# Side-chain changes in a minibinder against a Thiotrichales aldolase

The target is the bifunctional 4-hydroxy-2-oxoglutarate aldolase/2-dehydro-3-deoxy-phosphogluconate aldolase from Thiotrichales.

Target sequence: MSLENILKKNPLIPVVAADTTDQANNILYKLRNKNIKIVEFTLRTPNALEVIKEVIQSNEDFVIGVGTITTLEQLRKCSLLGADFLVSPGTTIEMLKFARDHNLPYVPGGVTAFEIMTILEYRFNVIKLFPAEIVGGINLLRTYQAVFPQVKFCATGGINTTNKDKYLNQENVIAIGSSSLV

Starting binder sequence: FDPSLMTPDQLRALLALVKSGKVTKEQREEAADQVNAVARDHPPDSEAFKLARAVARELAAQAGR

Structure prediction before any mutation:
Amino acid sequence: MSLENILKKNPLIPVVAADTTDQANNILYKLRNKNIKIVEFTLRTPNALEVIKEVIQSNEDFVIGVGTITTLEQLRKCSLLGADFLVSPGTTIEMLKFARDHNLPYVPGGVTAFEIMTILEYRFNVIKLFPAEIVGGINLLRTYQAVFPQVKFCATGGINTTNKDKYLNQENVIAIGSSSLV
Amino acid sequence: FDPSLMTPDQLRALLALVKSGKVTKEQREEAADQVNAVARDHPPDSEAFKLARAVARELAAQAGR
């Protein structure tokens, strides 16, 4: 799966927000100077969709994802942006069906075994663990390694320079997301 | 339809067709689903993946028109 390969090559994912194209371009400039060519833009700002659309069209050297997708309507809109990946902090059956039916490069969020099992039924095996530190962090990931050996987690929430290597050293962690690793 | 069997020449032809603007909304939606499947099934450093993403970006640009 190409999404897995992209994340393996880019295991540290800056999570950012921008409300103007100028803000977004400044973020990308700083990331380029650090040789970081992956980024996840959140939908937290009022103009996020317009900004992300422009950034995708103008920055072919970046792997650009959209995060904070919490509704089916948002997923539909984001599916039209040409993003390299789409991320939700959780998911719903309707969102899983839509992403599967349209072959979207989608990372649904799941914490509990029920949620993980539901996601696997829709054939998604890359899962966002959010908010990672709050829901059990490393201890939860170790527990799931034996139970869900096919799952690769993208861990987000409370991850910083102090604890990032503990997450990346887990066999079932493919990537981490952080707003504090700018 | 097997996305792993699409050739770079077929994807270049699709890109040209989409760029021509002579496709309907329904054809653009079908093309989007198709190139998403191609991107899913090809290595990221392959020509097929890169062309599939180029088609997706062109479709996205046209959706704002």

All structures and effects on binding described here are predicted by computation, and none has been measured.

## 1. N36M and A39G

The starting design is the first parent, and both mutations fall in its second helix. N36 hydrogen-bonds to the backbone of target H102 and rests against target N103, while the backbone of A39 bonds to target S2.

The pair is predicted to be very harmful, leaving the binder without a reliable position on the target. Methionine cannot replace asparagine's hydrogen bond, and glycine may loosen the helix, so either could be responsible.

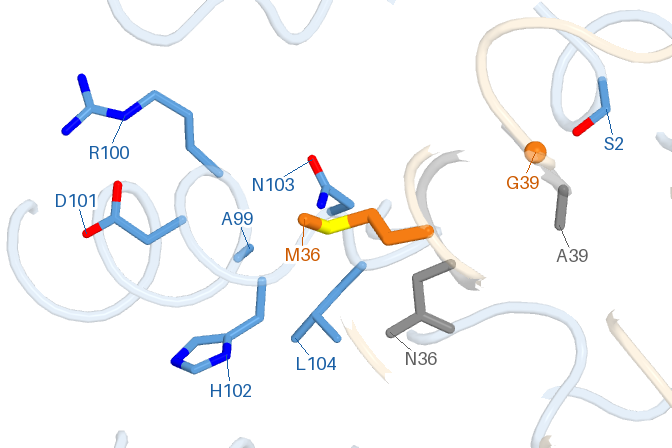
N36M and A39G overlaid on the parent's pose near target S2, H102 and N103, with old side chains in gray, new ones in orange and target residues in blue. Each close-up shows one of several predicted models, with close polar atoms joined by dashes; some don't hold up in repeat predictions, and the text doesn't count them.

## 2. D33T

Binder D33, also in helix 2, lies against target H102 and hydrogen-bonds to it, while its backbone bonds to target N103.

In this parent, threonine is predicted to be strongly harmful, and no dependable complex emerges. Losing the charge or adding a branched side chain to the helix may be more than this particular design can absorb.

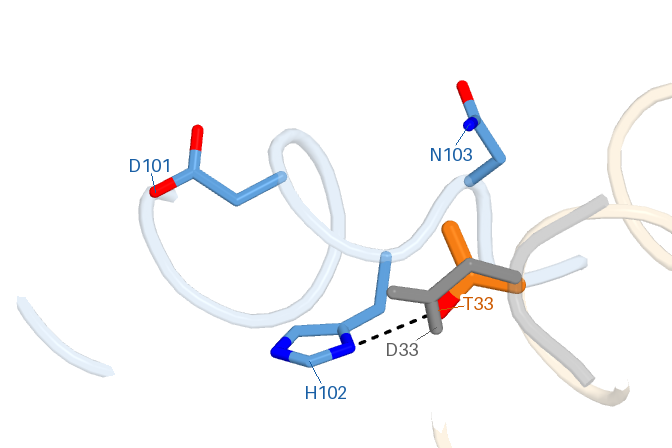
D33T beside target D101, H102 and N103.

## 3. A60G

In the binder's third helix, A60 sits against target L81. Glycine removes its methyl group.

The mutation is predicted to be harmful here, and the binder's placement becomes uncertain. This parent may depend on the small hydrophobic contact, or on alanine's preference for helices.

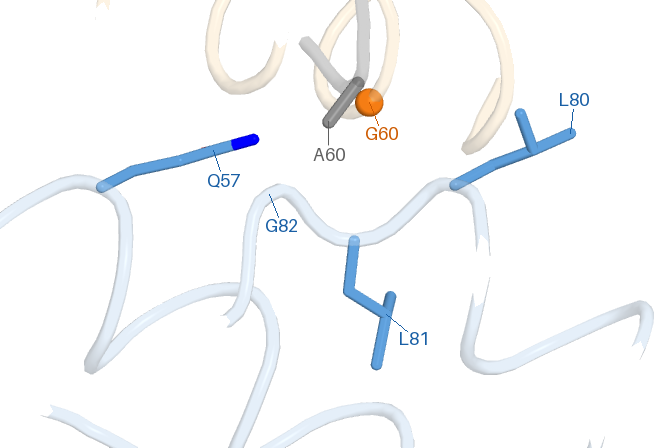
A60G near target Q57, L80, L81 and G82.

## 4. A60M

The same alanine beside target L81 now becomes methionine, which is long, flexible and hydrophobic.

This substitution is predicted to be very harmful. There is no trustworthy pose from which to read new contacts, but the space next to the target helix may be too tight for the extra bulk.

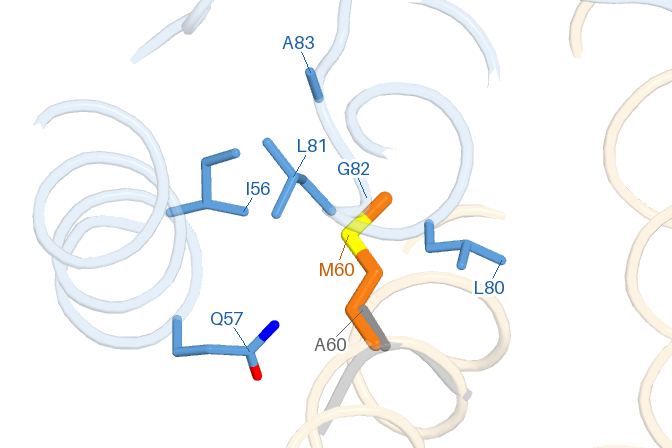
A60M superimposed on the parent's pose, with target I56, Q57, L80 and L81.

## 5. R53H

Binder R53 reaches from helix 3 to form a salt bridge with target D84 and hydrogen bonds to the backbone of target G82 and A83.

Histidine is predicted to be highly harmful, with no clear binding mode. Shorter and mostly uncharged at neutral pH, it probably cannot engage both the acid and the backbone as arginine does.

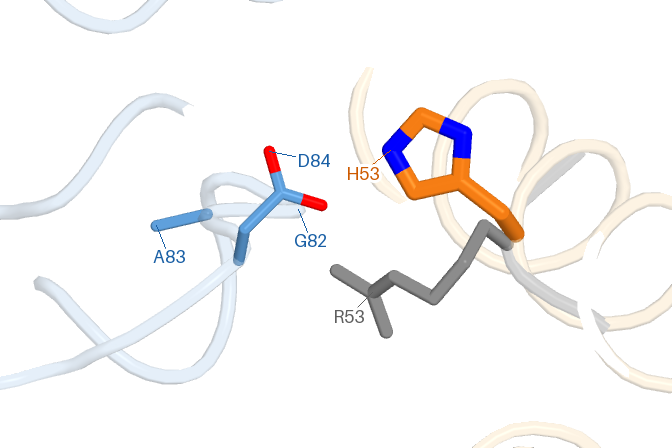
R53H placed on the parent's pose by target G82, A83 and D84.

## 6. R40Q

R40, in binder helix 2, shares a backbone-to-backbone hydrogen bond with target S2, and its side chain bonds to target N103.

Swapping it for glutamine is predicted to be very harmful, and the complex is left poorly defined. Glutamine could in principle keep the backbone bond, which suggests that arginine's reach or charge matters.

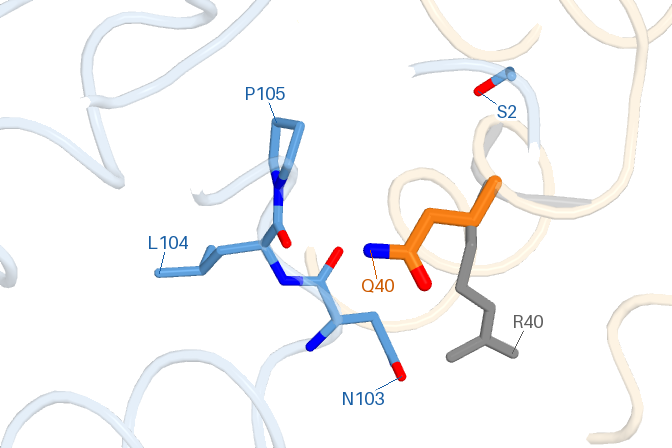
R40Q overlaid on the parent's pose, with target S2, N103 and L104.

## 7. P44Y and R53W

Binder loop residue P44 nestles against target S2, N5 and I6, while binder R53 pairs with target D84 and the neighboring backbone. Both become aromatic.

Together they are predicted to be severely harmful, and no convincing pose remains. Tryptophan cannot form the salt bridge, and tyrosine may reshape the loop or crowd the target's first helix. The two effects cannot be separated.

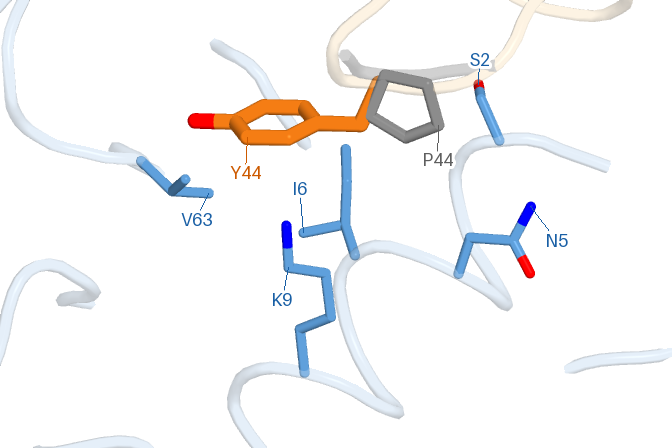
P44Y on the parent's pose near target S2, N5, I6 and K9.

## 8. N36Y

This variant changes only binder N36, which touches target N103 and bonds to the backbone of target H102.

Tyrosine is predicted to be very harmful, and its contacts cannot be assigned with confidence. It can form hydrogen bonds, but its hydroxyl sits beyond a large ring, probably too far out to stand in for the compact amide.

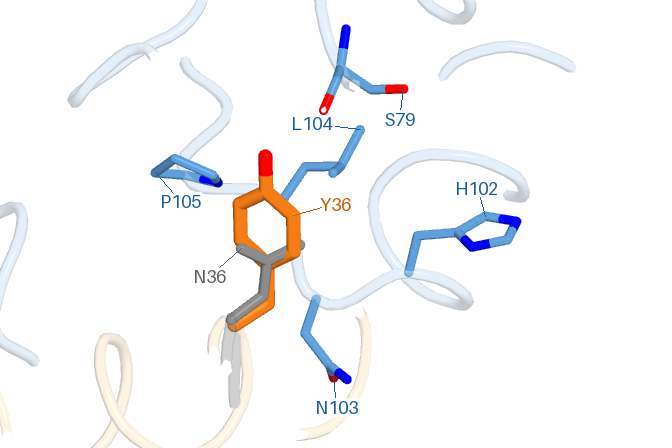
N36Y superimposed on the parent's pose beside target S79, H102 and N103.

## 9. N36L and A61S

Leucine replaces binder N36 against target H102 and N103. In helix 3, serine replaces A61, which only grazes target K53 and Q57.

The combination is predicted to be strongly harmful, with no settled placement. Leucine is close to asparagine in size but nonpolar, so a lost hydrogen bond would fit all three replacements at position 36. Serine may also contribute by weakening its helix.

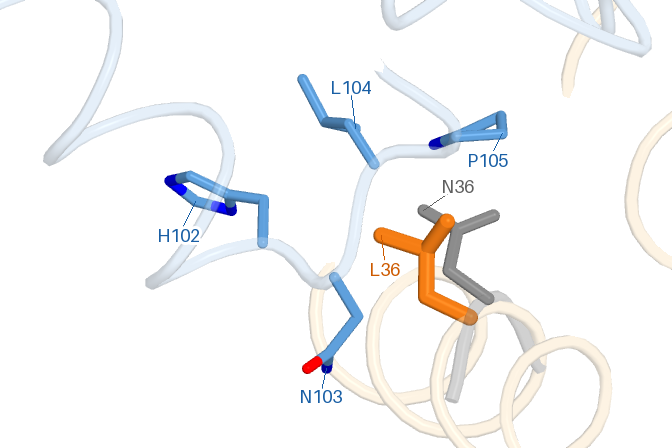
N36L overlaid on the parent's pose, with target H102, N103, L104 and P105.

## 10. H42Q and A60N

Binder H42 lies in a loop and has only marginal contact with target S2. A60 is the helix 3 alanine against target L81.

This variant's mutations are predicted to be harmful, and the pose is unreliable. A larger, polar side chain may sit poorly beside the leucine, though H42Q could share the cost.

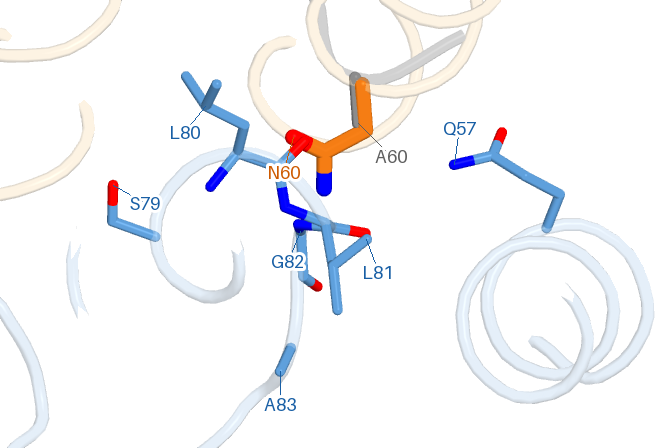
A60N placed on the parent's pose near target Q57, L80, L81 and G82.

## 11. A63V

A63 sits in the loop after the binder's third helix, where it just brushes target K53.

Valine is predicted to be very helpful, and this variant becomes the parent. V63 presses against target L80, and that hydrophobic contact probably anchors the binder's tail. Elsewhere, binder R53 trades its hydrogen bonds to the backbone of target G82 and A83 for ones to the backbone of target E60 and F62, so part of the gain may come from a wider adjustment.

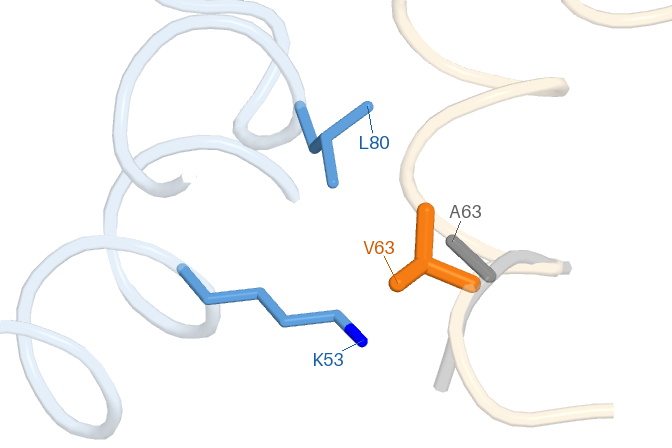
A63V with target K53 and L80.

## 12. R57A

In the new parent, R57 of helix 3 lies along target I56 and E60, and its backbone hydrogen-bonds to target Q57.

Trimming it to alanine is predicted to be very harmful. The binder has no well-defined position even with V63 present, likely because a methyl group cannot cover the surface that the long arginine does.

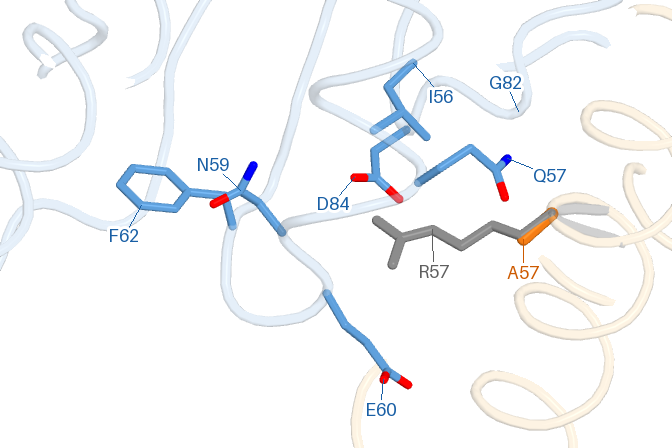
R57A overlaid on the parent's pose among target I56, Q57, E60 and D84.

## 13. D33T and A60G

Two earlier mutations return together, now alongside V63. Binder D33 contacts target H102 and N103, and binder A60 touches target L81.

The pair is predicted to be helpful, and both are carried into the next parent. T33 keeps the aspartate's contact and hydrogen bond with target H102, as well as the backbone bond to N103. G60 only skims target K53, Q57 and L80 through G82, while the side chain of binder R57 gains a hydrogen bond to the backbone of target Q57.

Each mutation alone is predicted to be harmful in the starting design. Perhaps V63 makes the alanine's contact dispensable, letting glycine allow helix 3 to settle closer. The two mutations might also depend on each other, and neither can be credited alone.

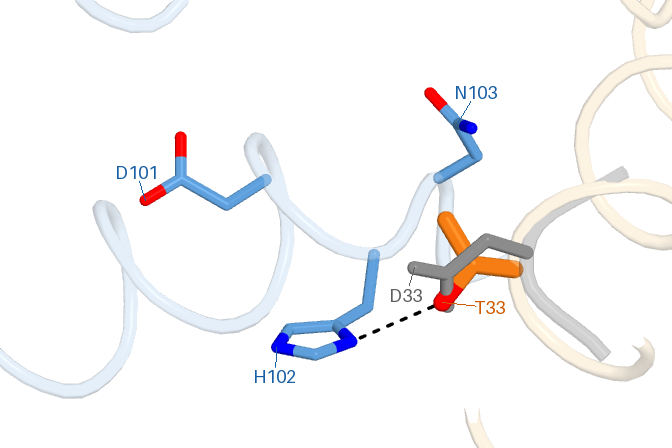
D33T next to target D101, H102 and N103.

## 14. E29N and R57Y

Binder E29, in helix 2, leans on target L80. Binder R57 now hydrogen-bonds to the backbone of target I56 and Q57 while lying against I56 and E60.

These changes are predicted to be highly harmful, yielding no credible complex. Tyrosine is unlikely to reproduce arginine's hydrogen bonds, which agrees with R57A in suggesting a need for arginine. Shortening residue 29 may also cost its contact with target L80.

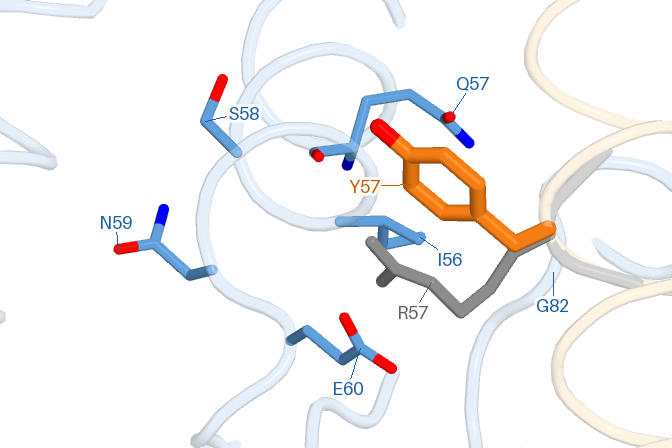
R57Y superimposed on the parent's pose by target I56, Q57 and E60.

## 15. A39M and L59V

Binder A39 bonds through its backbone to target S2, and L59 in helix 3 makes only glancing contact with target L80.

The double mutation is predicted to be helpful, and both changes are kept. M39 retains the backbone bond, V59 remains at the fringe of target L80, and binder T33 loses its hydrogen bond to target H102. These contacts do not explain the gain, and neither mutation is tested alone.

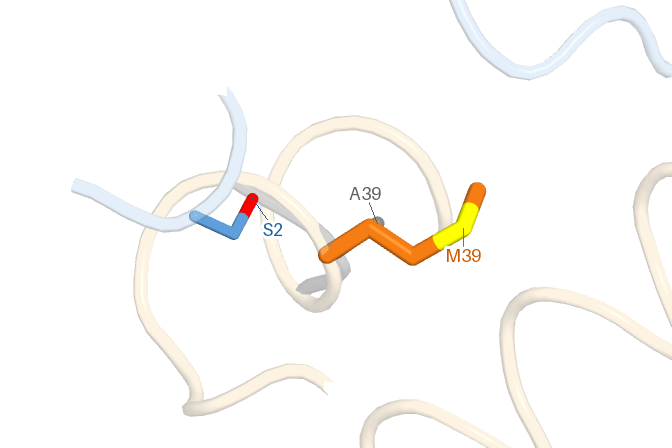
A39M beside target S2.

## What this target wants from a binder

The best design is variant 15, which carries D33T, A39M, L59V, A60G and A63V. It has a confidently modelled interface and is predicted to be far better than the start.

Final binder sequence: FDPSLMTPDQLRALLALVKSGKVTKEQREEAATQVNAVMRDHPPDSEAFKLARAVAREVGAQVGR

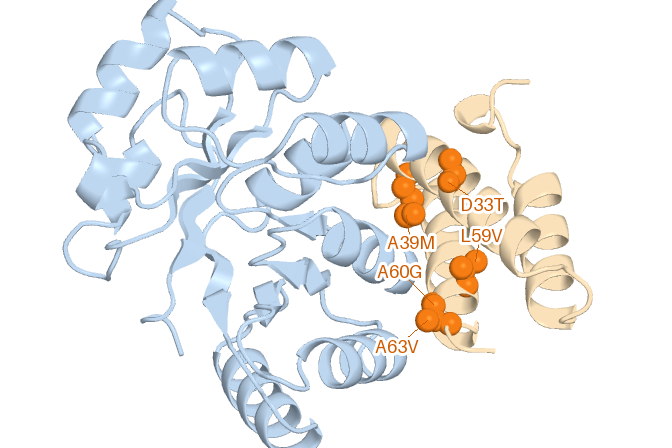
The final complex, with the target in pale blue, the binder in pale orange and side chains that differ from the start as orange spheres.

On binder helix 2, the predictions favor polar side chains of particular lengths: a compact asparagine at 36 for the backbone of target H102, and a long arginine at 40 for target N103. Binder P44 and F49 rest against the target's N-terminal helix, though neither is tested alone.

On helix 3, they favor arginines at 53 and 57. Both hydrogen-bond to the target's backbone, and R53 also pairs with target D84. Just beyond the helix, a hydrophobic valine at 63 meets target L80 and gives the clearest predicted gain.

The predictions argue against replacing these three arginines, putting hydrophobic or aromatic residues at 36, or going larger than alanine at 60. Threonine at 33 and glycine at 60 are favored only as a pair in a design containing V63, so their value should be judged in the parent that will carry them.